The starting design is an antibody Fv that sits across the helices of a TPR repeat protein from Cytophagales and reaches the acidic tail of the target sequence shown. Its heavy chain (HC) loops make nearly all the contacts, with the light chain (LC) at the edge.

Target sequence: MNSSRLNQLLKFLQEDPNDPFTIYALATEYKTHDASKSRMYFEKLLKDHPDYLPTYYHVAQLYMALGLKQQAEESFLKGIDLAKTQNNSLALRELQNAYNEFLFDDE

Starting design: VH: QVQLVQSGAEVKKPGASVKVSCKAFGYNFKKRAIHWVRQAPGQGLEWVGWIFPGILFLNYAQKFQGRVTMTRDTSISTAYMELSRLRSDDTAVYYCARLSFRLKALNIWGQGTMVTVSS VL: DIQMTQSPSSVSASVGDRVTIACRASESIDIRLNWYQQRPGKAPQLLIYAASNLHSGVPSRFSGSGSGTDFTLTINSLQPEDFATYYCQQVYTAFTTFGGGTKLEIK

Computed backbone of the complex, before any changes:
């Protein structure tokens, strides 16, 4: 995590509290230092920007990390549907691959 | 079969760093969180943090923030915990353990790595 | 952080006895409590997850109960191999915490 970048992003959020790009950047920055804050910002994206496609790949796997199987699956499926709707073949492939790994992981 | 195999015992002086490894076998390493838990001699279990090795998520216990670094190498299915600025009260057995996605519990534990910090 | 308080810290009992170990959370954790057994010189082993579910291979003499803040582990008809230390763990938050442990000594 880059503390200078984090401070700059928090300032940007203060100036525009509902900018999905800034919220996503904060969520991503927190991934490697505080997954609970990362979750908070990804969940803000789910609530306020449900069409912001990049959220779903990350939040689904965060739910896996936390042992939240149902929330992980729901997020994968919503992301896949959204990627199809937006004709985003790269995101669709990445989400489908991650979802397949989720489904076929033998635990 | 699913197992975690840790690196061998370490003896360190105060102020040094130690890096413990935890190699995973028999499951998709990228898709399960690895927790680190330590136990000082005669004491209870103390959670250090967790790492999700795939797209990398981390949490560190507040007590260790600034001294612990958790990393991984997915090409060899190995997680690492590095603790810096060691002091005598860091003497402990350090365990890695895998979180079961279905159980939400630490169902697979490594054998433990003894780290001794003495002058 | 959620504090987990175990009691008693130690107990001596005879083979065949019934032993109950308590674990209290500083705030509600629903049923997100696990129990572990640690035999001397060994890594901990999962006994019970989600407050009351026995992990595979755990003898039926072990049982768990509780929700919210108050939880118990009960061992019916204590056996010699149950000499160990027992730990509860909350997994309600991403900042999981363990209880202080209960050492069970068999006379």
């Amino acid at each position: 995590m880059n503390s200078s970048r984090l401070n700059q992003l928090l300032k940007f959020l203060q100036e525009d509290p509902n900018d999905p790009f800034t919220i996503y950047a904060l969520a991503t920055e927190y991934k490697t230092h505080d997954a609970s804050k990362s979750r908070m910002y990804f969940e803000k994206l789910l609530k306020d920007h449900p069409d912001y496609l990049p959220t779903y790949y990350h939040v689904a796997q965060l739910y896996m990390a936390l042992g939240l199987k149902q929330q992980a699956e729901e997020s994968f499926l919503k992301g896949i549907d959204l990627a199809k709707t937006q004709n985003n073949s790269l995101a669709l492939r990445e989400l489908q691959n991650a979802y397949n790994e989720f489904l076929f992981d033998d635990e | 079969q699913v197992q975690l195999v840790q690196s061998g015992a370490e003896v360190k002086k105060p102020g040094a760093s130690v890096k413990v490894s935890c190699k995973a076998f028999g499951y998709n390493f990228k898709k399960r969180a690895i927790h680190w838990v330590r136990q000082a001699p005669g004491q209870g279990l103390e959670w250090v943090g967790w790492i999700f090795p795939g797209i990398l998520f981390l949490n560190y216990a507040q007590k260790f923030q600034g001294r612990v670094t958790m990393t991984r190498d997915t090409s060899i299915s190995t997680a690492y915990m590095e603790l810096s600025r060691l002091r005598s009260d860091d003497t402990a057995v350090y365990y890695c353990a895998r979180l079961s996605f279905r159980l939400k519990a630490l169902n697979i534990w490594g054998q433990g790595t003894m780290v001794t910090v003495s002058s | 952080d959620i504090q987990m308080t175990q009691s008693p810290s130690s107990v001596s009992a005879s083979v065949g006895d019934r032993v109950t170990i308590a674990c209290r959370a500083s705030e509600s954790i629903d049923i997100r409590l696990n129990w572990y057994q640690q035999r001397p010189g060994k890594a901990p082993q999962l006994l019970i997850y989600a407050a009351s579910n026995l992990h595979s291979g755990v003898p039926s003499r072990f049982s768990g109960s509780g929700s919210g803040t108050d939880f118990t582990l009960t061992i019916n008809s204590l056996q010699p191999e149950d000499f160990a230390t027992y730990y509860c763990q909350q997994v309600y938050t991403a900042f999981t915490t363990f209880g202080g442990g209960t050492k069970l000594e068999i006379k």

All structures here are computer models, and every effect on binding is predicted from them, not measured. Binder residues carry HC or LC, and numbering runs sequentially along each chain rather than following an antibody scheme.

CDR-H2 covers the target from Lys31 to Ser36 and from Tyr57 to Leu66. CDR-H1 meets target Glu101 and the tail, while CDR-H3 spans the turn at target Gly67 and the terminal Glu107. Each variant is compared with the parent sequence, meaning the best design up to that point.

## Variant 1: HC Phe52Asn/Leu56Gln

In CDR-H2, HC Phe52 rests on target Gln61, Met64 and Ala65, and HC Leu56 touches target Thr32. Is HC Phe52Asn/Leu56Gln a predicted improvement over the parent sequence?

Result: No, it's a large step backward. The variant has no reliable modelled position on the target. Both changes replace hydrophobic side chains with amides, so lost packing is a plausible cause.

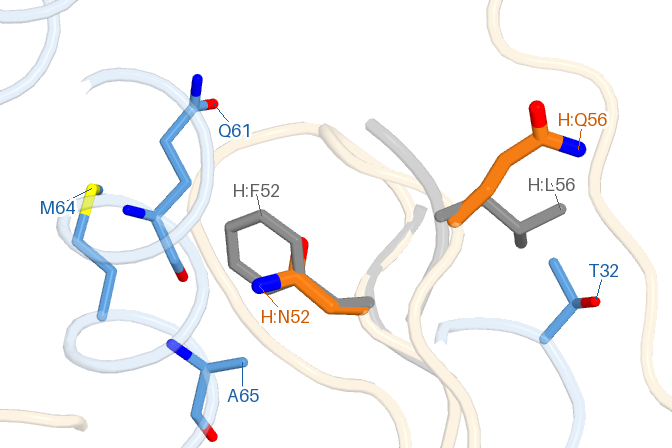
HC Phe52Asn/Leu56Gln is laid onto the parent's pose, with old side chains gray, new ones orange, and target Thr32, Gln61, Met64 and Ala65 blue. Here and below, any dashes link polar atoms that lie close in one sampled model; only those that persist from model to model count as bonds in the text.

## Variant 2: HC Leu56Lys/Phe57His

HC Leu56 lies against target Thr32, while HC Phe57 nestles among target Lys31, Ala35, Phe42 and Leu62. Does HC Leu56Lys/Phe57His favour predicted binding or disfavour it?

Result: Disfavours it heavily. No convincing complex emerges. Histidine may be too polar for this partly hydrophobic niche, and the lysine adds positive charge near target Lys31, but their effects cannot be separated.

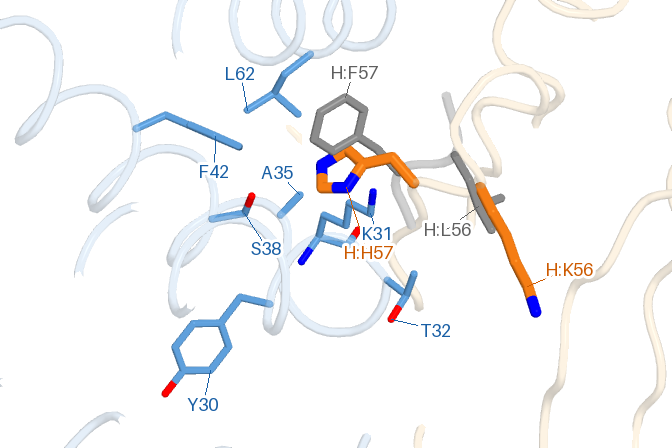
HC Leu56Lys/Phe57His is shown with target Lys31, Thr32, Ala35, Phe42 and Leu62.

## Variant 3: HC Asn59Val/Phe101Asn

HC Asn59 in CDR-H2 hydrogen-bonds to target Ser36 and the Ala35 backbone. HC Phe101 in CDR-H3 contacts target Met64, Gly67, Leu68, Lys69 and Phe102, and its backbone bonds to target Glu107. Does HC Asn59Val/Phe101Asn strengthen the binder's modelled hold?

Result: No, predicted binding gets much weaker. The placement is too uncertain to read contacts from. A small polar residue at HC 101 probably covers the hydrophobic patch poorly, though that change is not tested alone.

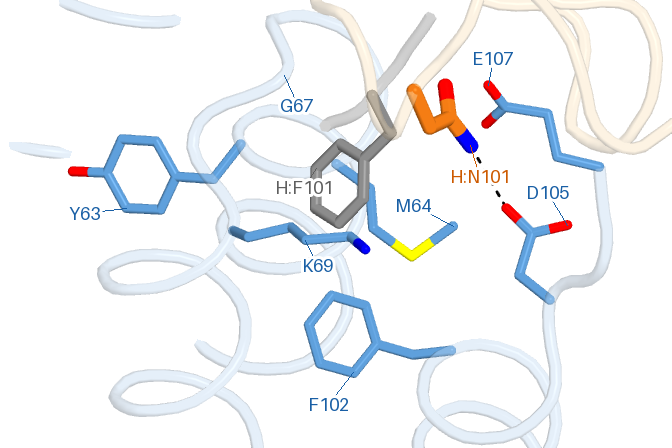
HC Phe101Asn is shown with target Met64, Gly67, Lys69 and Phe102.

## Variant 4: HC Phe52Asp/Phe101Tyr

HC Phe52 and HC Phe101 both press against target Met64, from different loops. Is HC Phe52Asp/Phe101Tyr expected to undermine what the parent sequence already does well?

Result: Yes, it undermines it severely. The model finds no dependable arrangement. Burying aspartate's charge without a partner is usually costly, and tyrosine's hydroxyl may crowd its site.

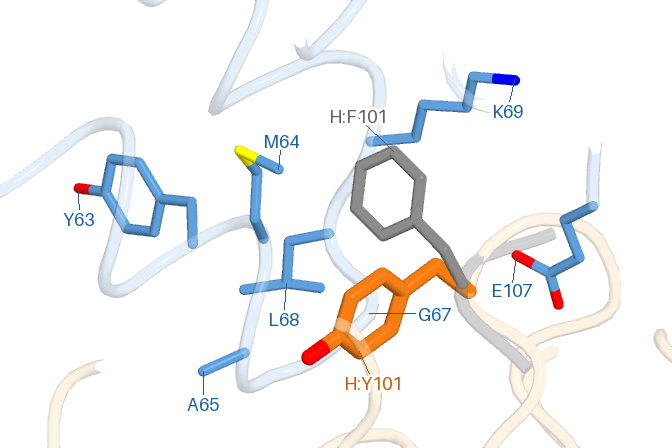
HC Phe101Tyr appears beside target Met64, Gly67, Leu68 and Lys69.

## Variant 5: HC Lys31Arg/LC Ala94Phe

HC Lys31 in CDR-H1 forms a salt bridge with target Glu101, hydrogen-bonds to target Gln61 and leans on target Met64. LC Ala94 in CDR-L3 grazes target Ser36 and Leu66. Is HC Lys31Arg/LC Ala94Phe an improvement in predicted binding?

Result: No, it's a long step backward. There is no trustworthy pose to inspect. Both side chains grow while the charge stays the same, which suggests a problem of fit at one or both sites.

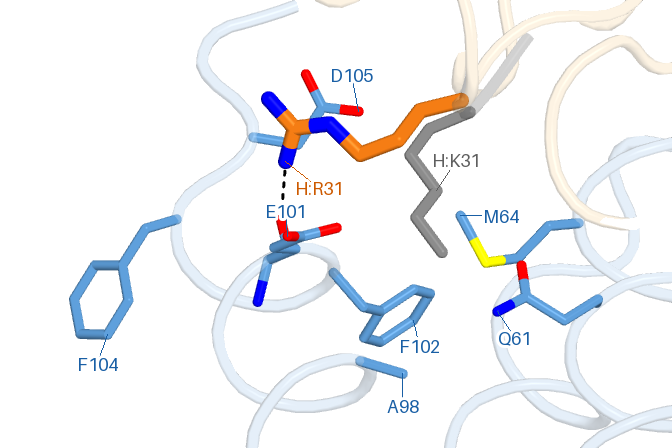
HC Lys31Arg is shown with target Gln61, Met64 and Glu101.

## Variant 6: HC Phe101Leu

The HC Phe101 ring lies against target Met64, Phe102 and the stretch from Gly67 to Lys69. Does HC Phe101Leu favour modelled binding or disfavour it?

Result: Favours it greatly, and this variant becomes the parent sequence. Leucine keeps the ring's contacts except target Leu68, along with the backbone bond to target Glu107. Elsewhere, HC Phe57 leaves target Phe42 and HC Asn59 loses its bond to target Ser36. These losses don't explain the gain; perhaps a smaller, more flexible hydrophobic side chain fits with less strain.

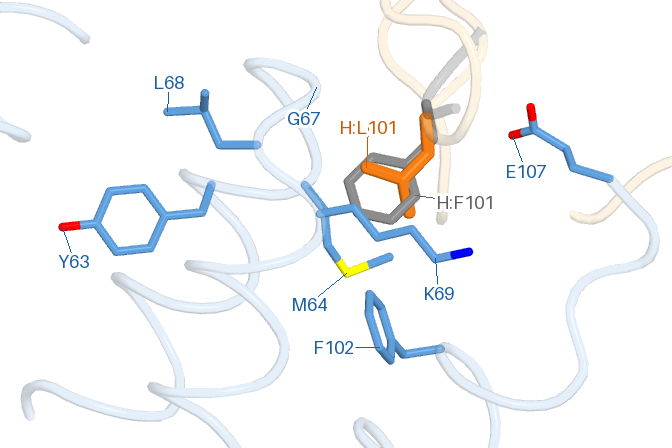
HC Phe101Leu appears among target Met64, Gly67, Lys69 and Phe102.

## Variant 7: HC Ser100Asp/LC Ala94Ser

HC Ser100 in CDR-H3 hydrogen-bonds to target Glu107, and LC Ala94 skims target Ser36 and Leu66. Does HC Ser100Asp/LC Ala94Ser strengthen the predicted hold on the target?

Result: No, computed binding stays roughly where it was, and the parent is kept. LC Ser94 remains marginal. HC Asp100 puts a negative charge beside target Glu107, which loses its bond to the HC Leu101 backbone. Two new interactions may compensate: HC Arg98 forms a salt bridge with target Glu107, and HC Lys104 bonds to the target Leu66 backbone.

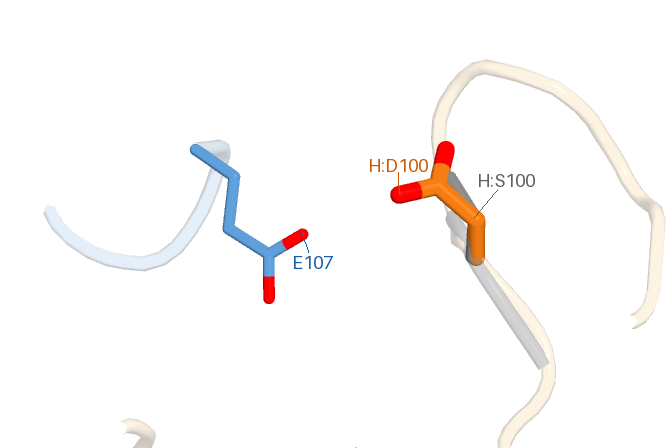
HC Ser100Asp is shown next to target Glu107.

## Variant 8: HC Arg32His/Phe57His

HC Arg32 in CDR-H1 makes salt bridges with target Asp105 and Glu107, while HC Phe57 rests on target Lys31 and Leu62. Does HC Arg32His/Phe57His undermine the parent's predicted binding?

Result: Yes, it undermines it badly. HC His57 keeps both neighbours and adds target Gln61, but HC His32 merely touches target Glu107. HC Lys31 also loses its salt bridge to target Glu101, and HC Leu58 its backbone bond to target Ala35. Histidine is mostly uncharged, so lost charge pairing probably contributes, although either change could be responsible.

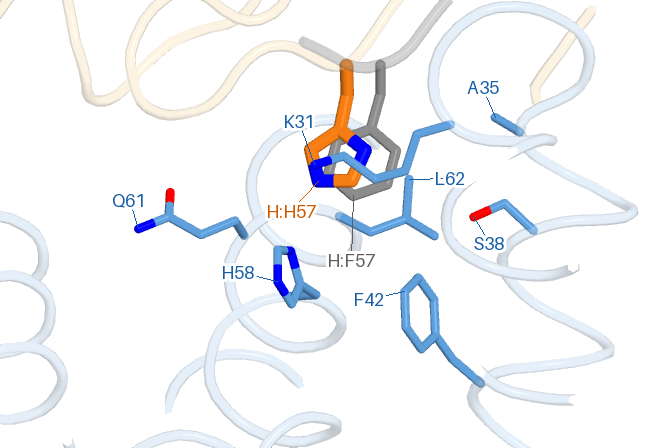
HC Phe57His is shown with target Lys31, Gln61 and Leu62.

## Variant 9: HC Phe52Leu

HC Phe52 covers target Gln61, Met64 and Ala65 on one face of a helix. Is HC Phe52Leu a predicted improvement over the parent sequence?

Result: No, it's a major step backward. The binder can no longer be placed with confidence. Since leucine is also hydrophobic, this single change suggests that the helix face needs the breadth and flatness of the ring.

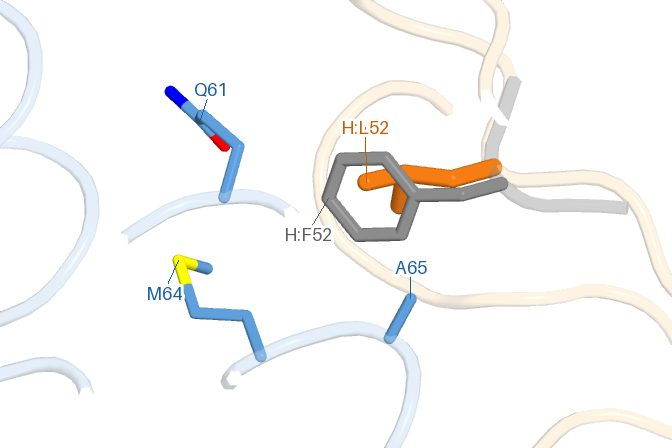
HC Phe52Leu appears against target Gln61, Met64 and Ala65.

## Variant 10: HC Ile55Glu/Lys104Arg

HC Ile55 in CDR-H2 touches target Tyr57 and Gln61, and HC Lys104 in CDR-H3 lies on target Gly67. Does HC Ile55Glu/Lys104Arg favour computed binding or disfavour it?

Result: Favours it, and both changes enter the parent sequence. HC Glu55 forms a salt bridge with target Lys31 and a hydrogen bond to target His58, while still touching target Gln61. HC Arg104 bonds to the target Gly67 backbone and reaches target Leu68. Both seem to find suitable polar partners, so neither can take sole credit.

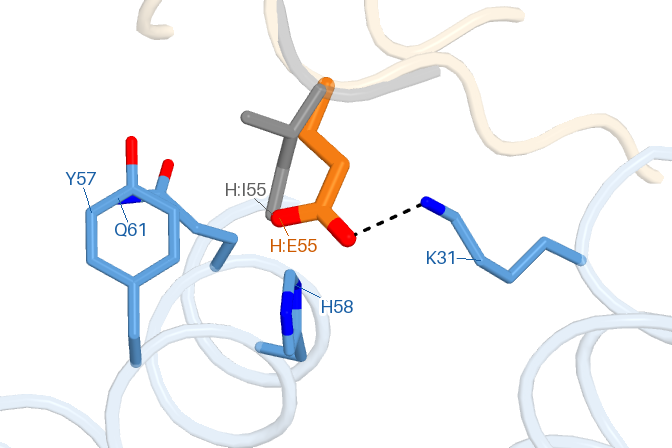
HC Ile55Glu is shown with target Lys31, Tyr57, His58 and Gln61.

## Variant 11: HC Leu58Ile/Asn107Met

HC Leu58 in CDR-H2 bonds backbone to backbone with target Lys31 and touches target Thr32. HC Asn107 in CDR-H3 only brushes target Glu107. Does HC Leu58Ile/Asn107Met strengthen the modelled grip?

Result: No, predicted binding is about the same, so the parent stays. HC Ile58 keeps both interactions, and HC Met107 makes no lasting contact. A backbone bond can often survive a swap between such similar side chains.

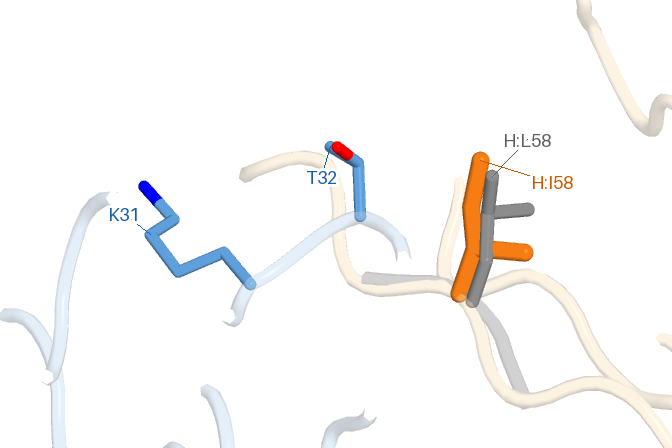
HC Leu58Ile appears beside target Lys31 and Thr32.

## Variant 12: HC Ser100Thr/Arg102Lys

HC Ser100 hydrogen-bonds to target Glu107, and its CDR-H3 neighbour HC Arg102 grazes target Lys69 and Glu107. Is HC Ser100Thr/Arg102Lys expected to undermine what the parent does well?

Result: Yes, it undermines it. HC Thr100 touches target Glu107 without bonding, HC Lys102 hardly reaches it, and the HC Leu101 backbone lets go of it. A looser hold on the tail may outweigh the new bonds from HC Asn59 to target Ser36.

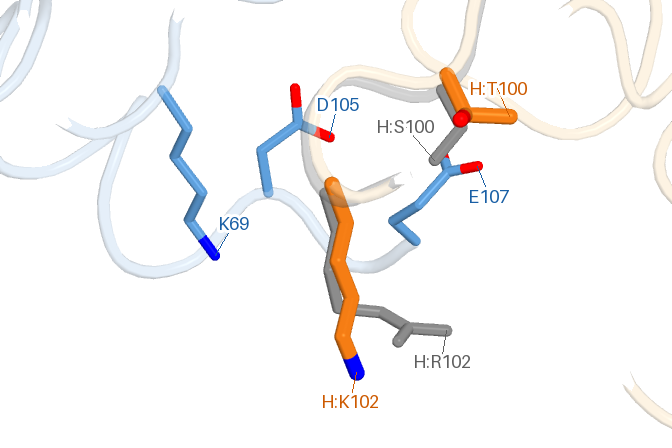
HC Ser100Thr/Arg102Lys is shown with target Lys69, Asp105 and Glu107.

## Variant 13: HC Asn59Val/Leu103Tyr

HC Asn59 rests on target Ala35 and bonds to its backbone, whereas HC Leu103 in CDR-H3 has no consistent target partner. Is HC Asn59Val/Leu103Tyr an improvement in predicted binding?

Result: No, it's on par, and neither change is kept. HC Val59 loses the bond but retains the packing, HC Tyr103 stays unengaged, and HC Arg102 settles against target Glu107. This tolerance of valine hints that HC Phe101Asn is the bigger problem in variant 3, although the parents differ.

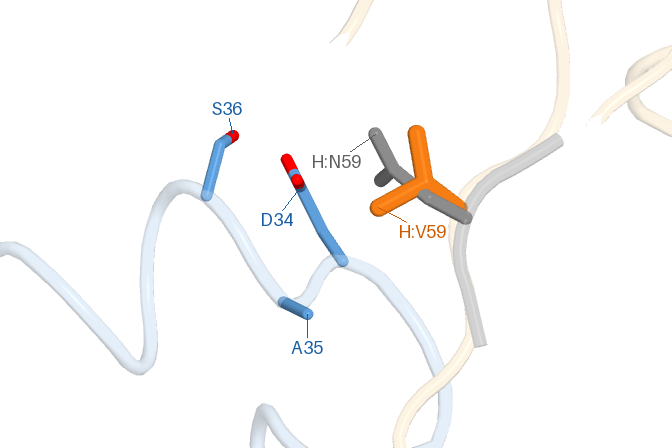
HC Asn59Val appears with target Asp34, Ala35 and Ser36.

## Variant 14: HC Arg104Tyr

HC Arg104 lies along target Gly67 and Leu68, bonding to the glycine's backbone. Does HC Arg104Tyr favour predicted binding or disfavour it?

Result: Disfavours it sharply. HC Tyr104 touches target Leu66, Gly67 and Leu68 and bonds to the Leu66 backbone, but HC Leu99 loses contact with that leucine. The rigid ring may displace its neighbour, or the missing positive charge may matter near the acidic tail. The contacts alone don't account for so large a drop.

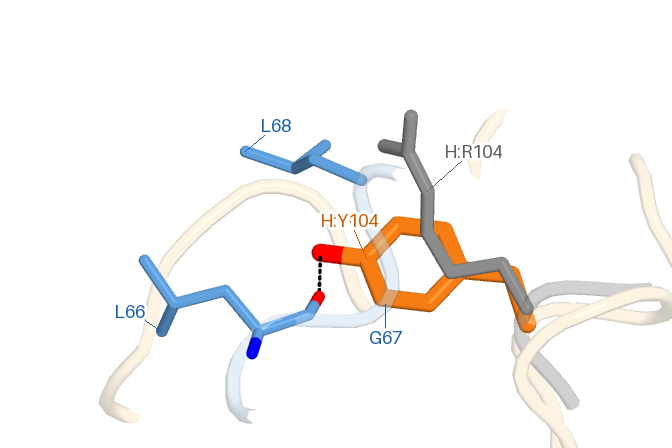
HC Arg104Tyr is shown with target Leu66, Gly67 and Leu68.

## Variant 15: HC Glu55Tyr/Ser100Asn

HC Glu55 pairs with target Lys31 and His58, and HC Ser100 with target Glu107. Does HC Glu55Tyr/Ser100Asn strengthen the binder's computed hold?

Result: No, predicted binding gets far weaker. HC Tyr55 keeps a bond to target His58 and adds contact with target Tyr57, and the HC Leu56 backbone gains a bond to target Lys31. However, the salt bridge is gone and HC Asn100 scarcely meets target Glu107. Together, those losses probably outweigh the gains.

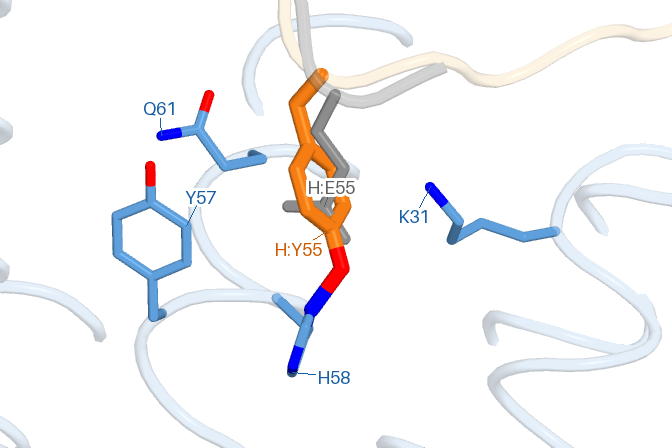
HC Glu55Tyr appears among target Lys31, Tyr57, His58 and Gln61.

## Variant 16: HC Arg102Asn/LC Phe95Asp

HC Arg102 makes only glancing contact with target Lys69 and Glu107, as does LC Phe95 in CDR-L3 with target Asp34 and Ser36. Does HC Arg102Asn/LC Phe95Asp undermine the parent's predicted binding?

Result: No, it builds on it, and both changes are kept. HC Asn102 hydrogen-bonds to target Lys69 and Glu107, while LC Asp95 has no stable target contact. An amide can both accept and donate hydrogen bonds, which likely suits this oppositely charged pair, though the LC change may also contribute.

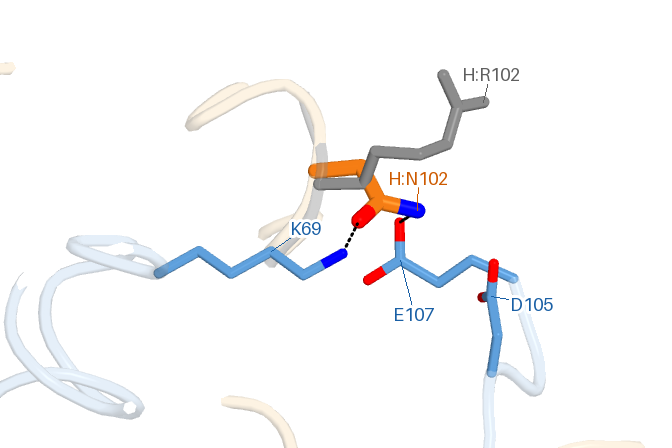
HC Arg102Asn is shown with target Lys69, Asp105 and Glu107.

## The resulting design

Variant 16 is the best overall and is predicted to bind far better than the start, with a confidently modelled interface. It carries HC Ile55Glu/Phe101Leu/Arg102Asn/Lys104Arg and LC Phe95Asp.

Final design: VH: QVQLVQSGAEVKKPGASVKVSCKAFGYNFKKRAIHWVRQAPGQGLEWVGWIFPGELFLNYAQKFQGRVTMTRDTSISTAYMELSRLRSDDTAVYYCARLSLNLRALNIWGQGTMVTVSS VL: DIQMTQSPSSVSASVGDRVTIACRASESIDIRLNWYQQRPGKAPQLLIYAASNLHSGVPSRFSGSGSGTDFTLTINSLQPEDFATYYCQQVYTADTTFGGGTKLEIK

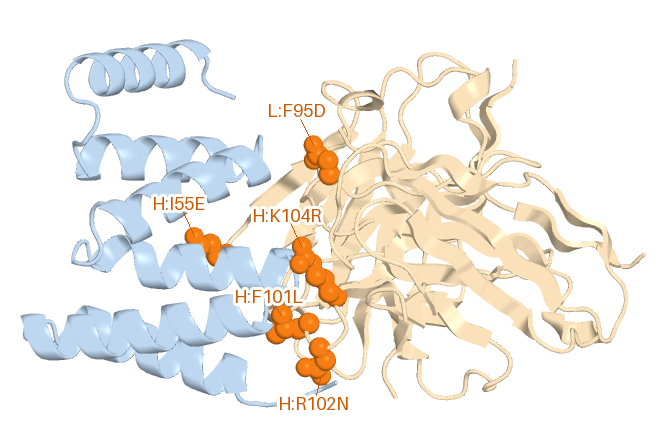
The whole final complex shows the target in pale blue and the binder in pale orange, with side chains that differ from the start as orange spheres.

## What this target wants

The predictions favour a hydrophobic centre of the right shape around target Met64, Ala65 and Leu66. The clearest evidence, from single changes, supports phenylalanine over leucine at HC 52 and the reverse at HC 101. HC Trp50 and HC Leu99 add packing but are never varied, and HC Phe57 extends the patch to target Leu62.

Around that centre, they favour matched polar partners: glutamate at HC 55 for target Lys31 and His58, and arginine at HC 104 for the backbone around target Gly67. The acidic tail is held by positive HC Lys31 and HC Arg32, together with the small hydrogen-bonding side chains of HC Ser100 and HC Asn102. Most of these preferences come from paired changes and are less certain. HC 58, 59, 103 and 107 appear more forgiving.

The predictions argue against small or polar residues at HC 52 and tyrosine at HC 104. More tentatively, they discourage histidine at HC 57 and giving up bonds to the tail without replacing them.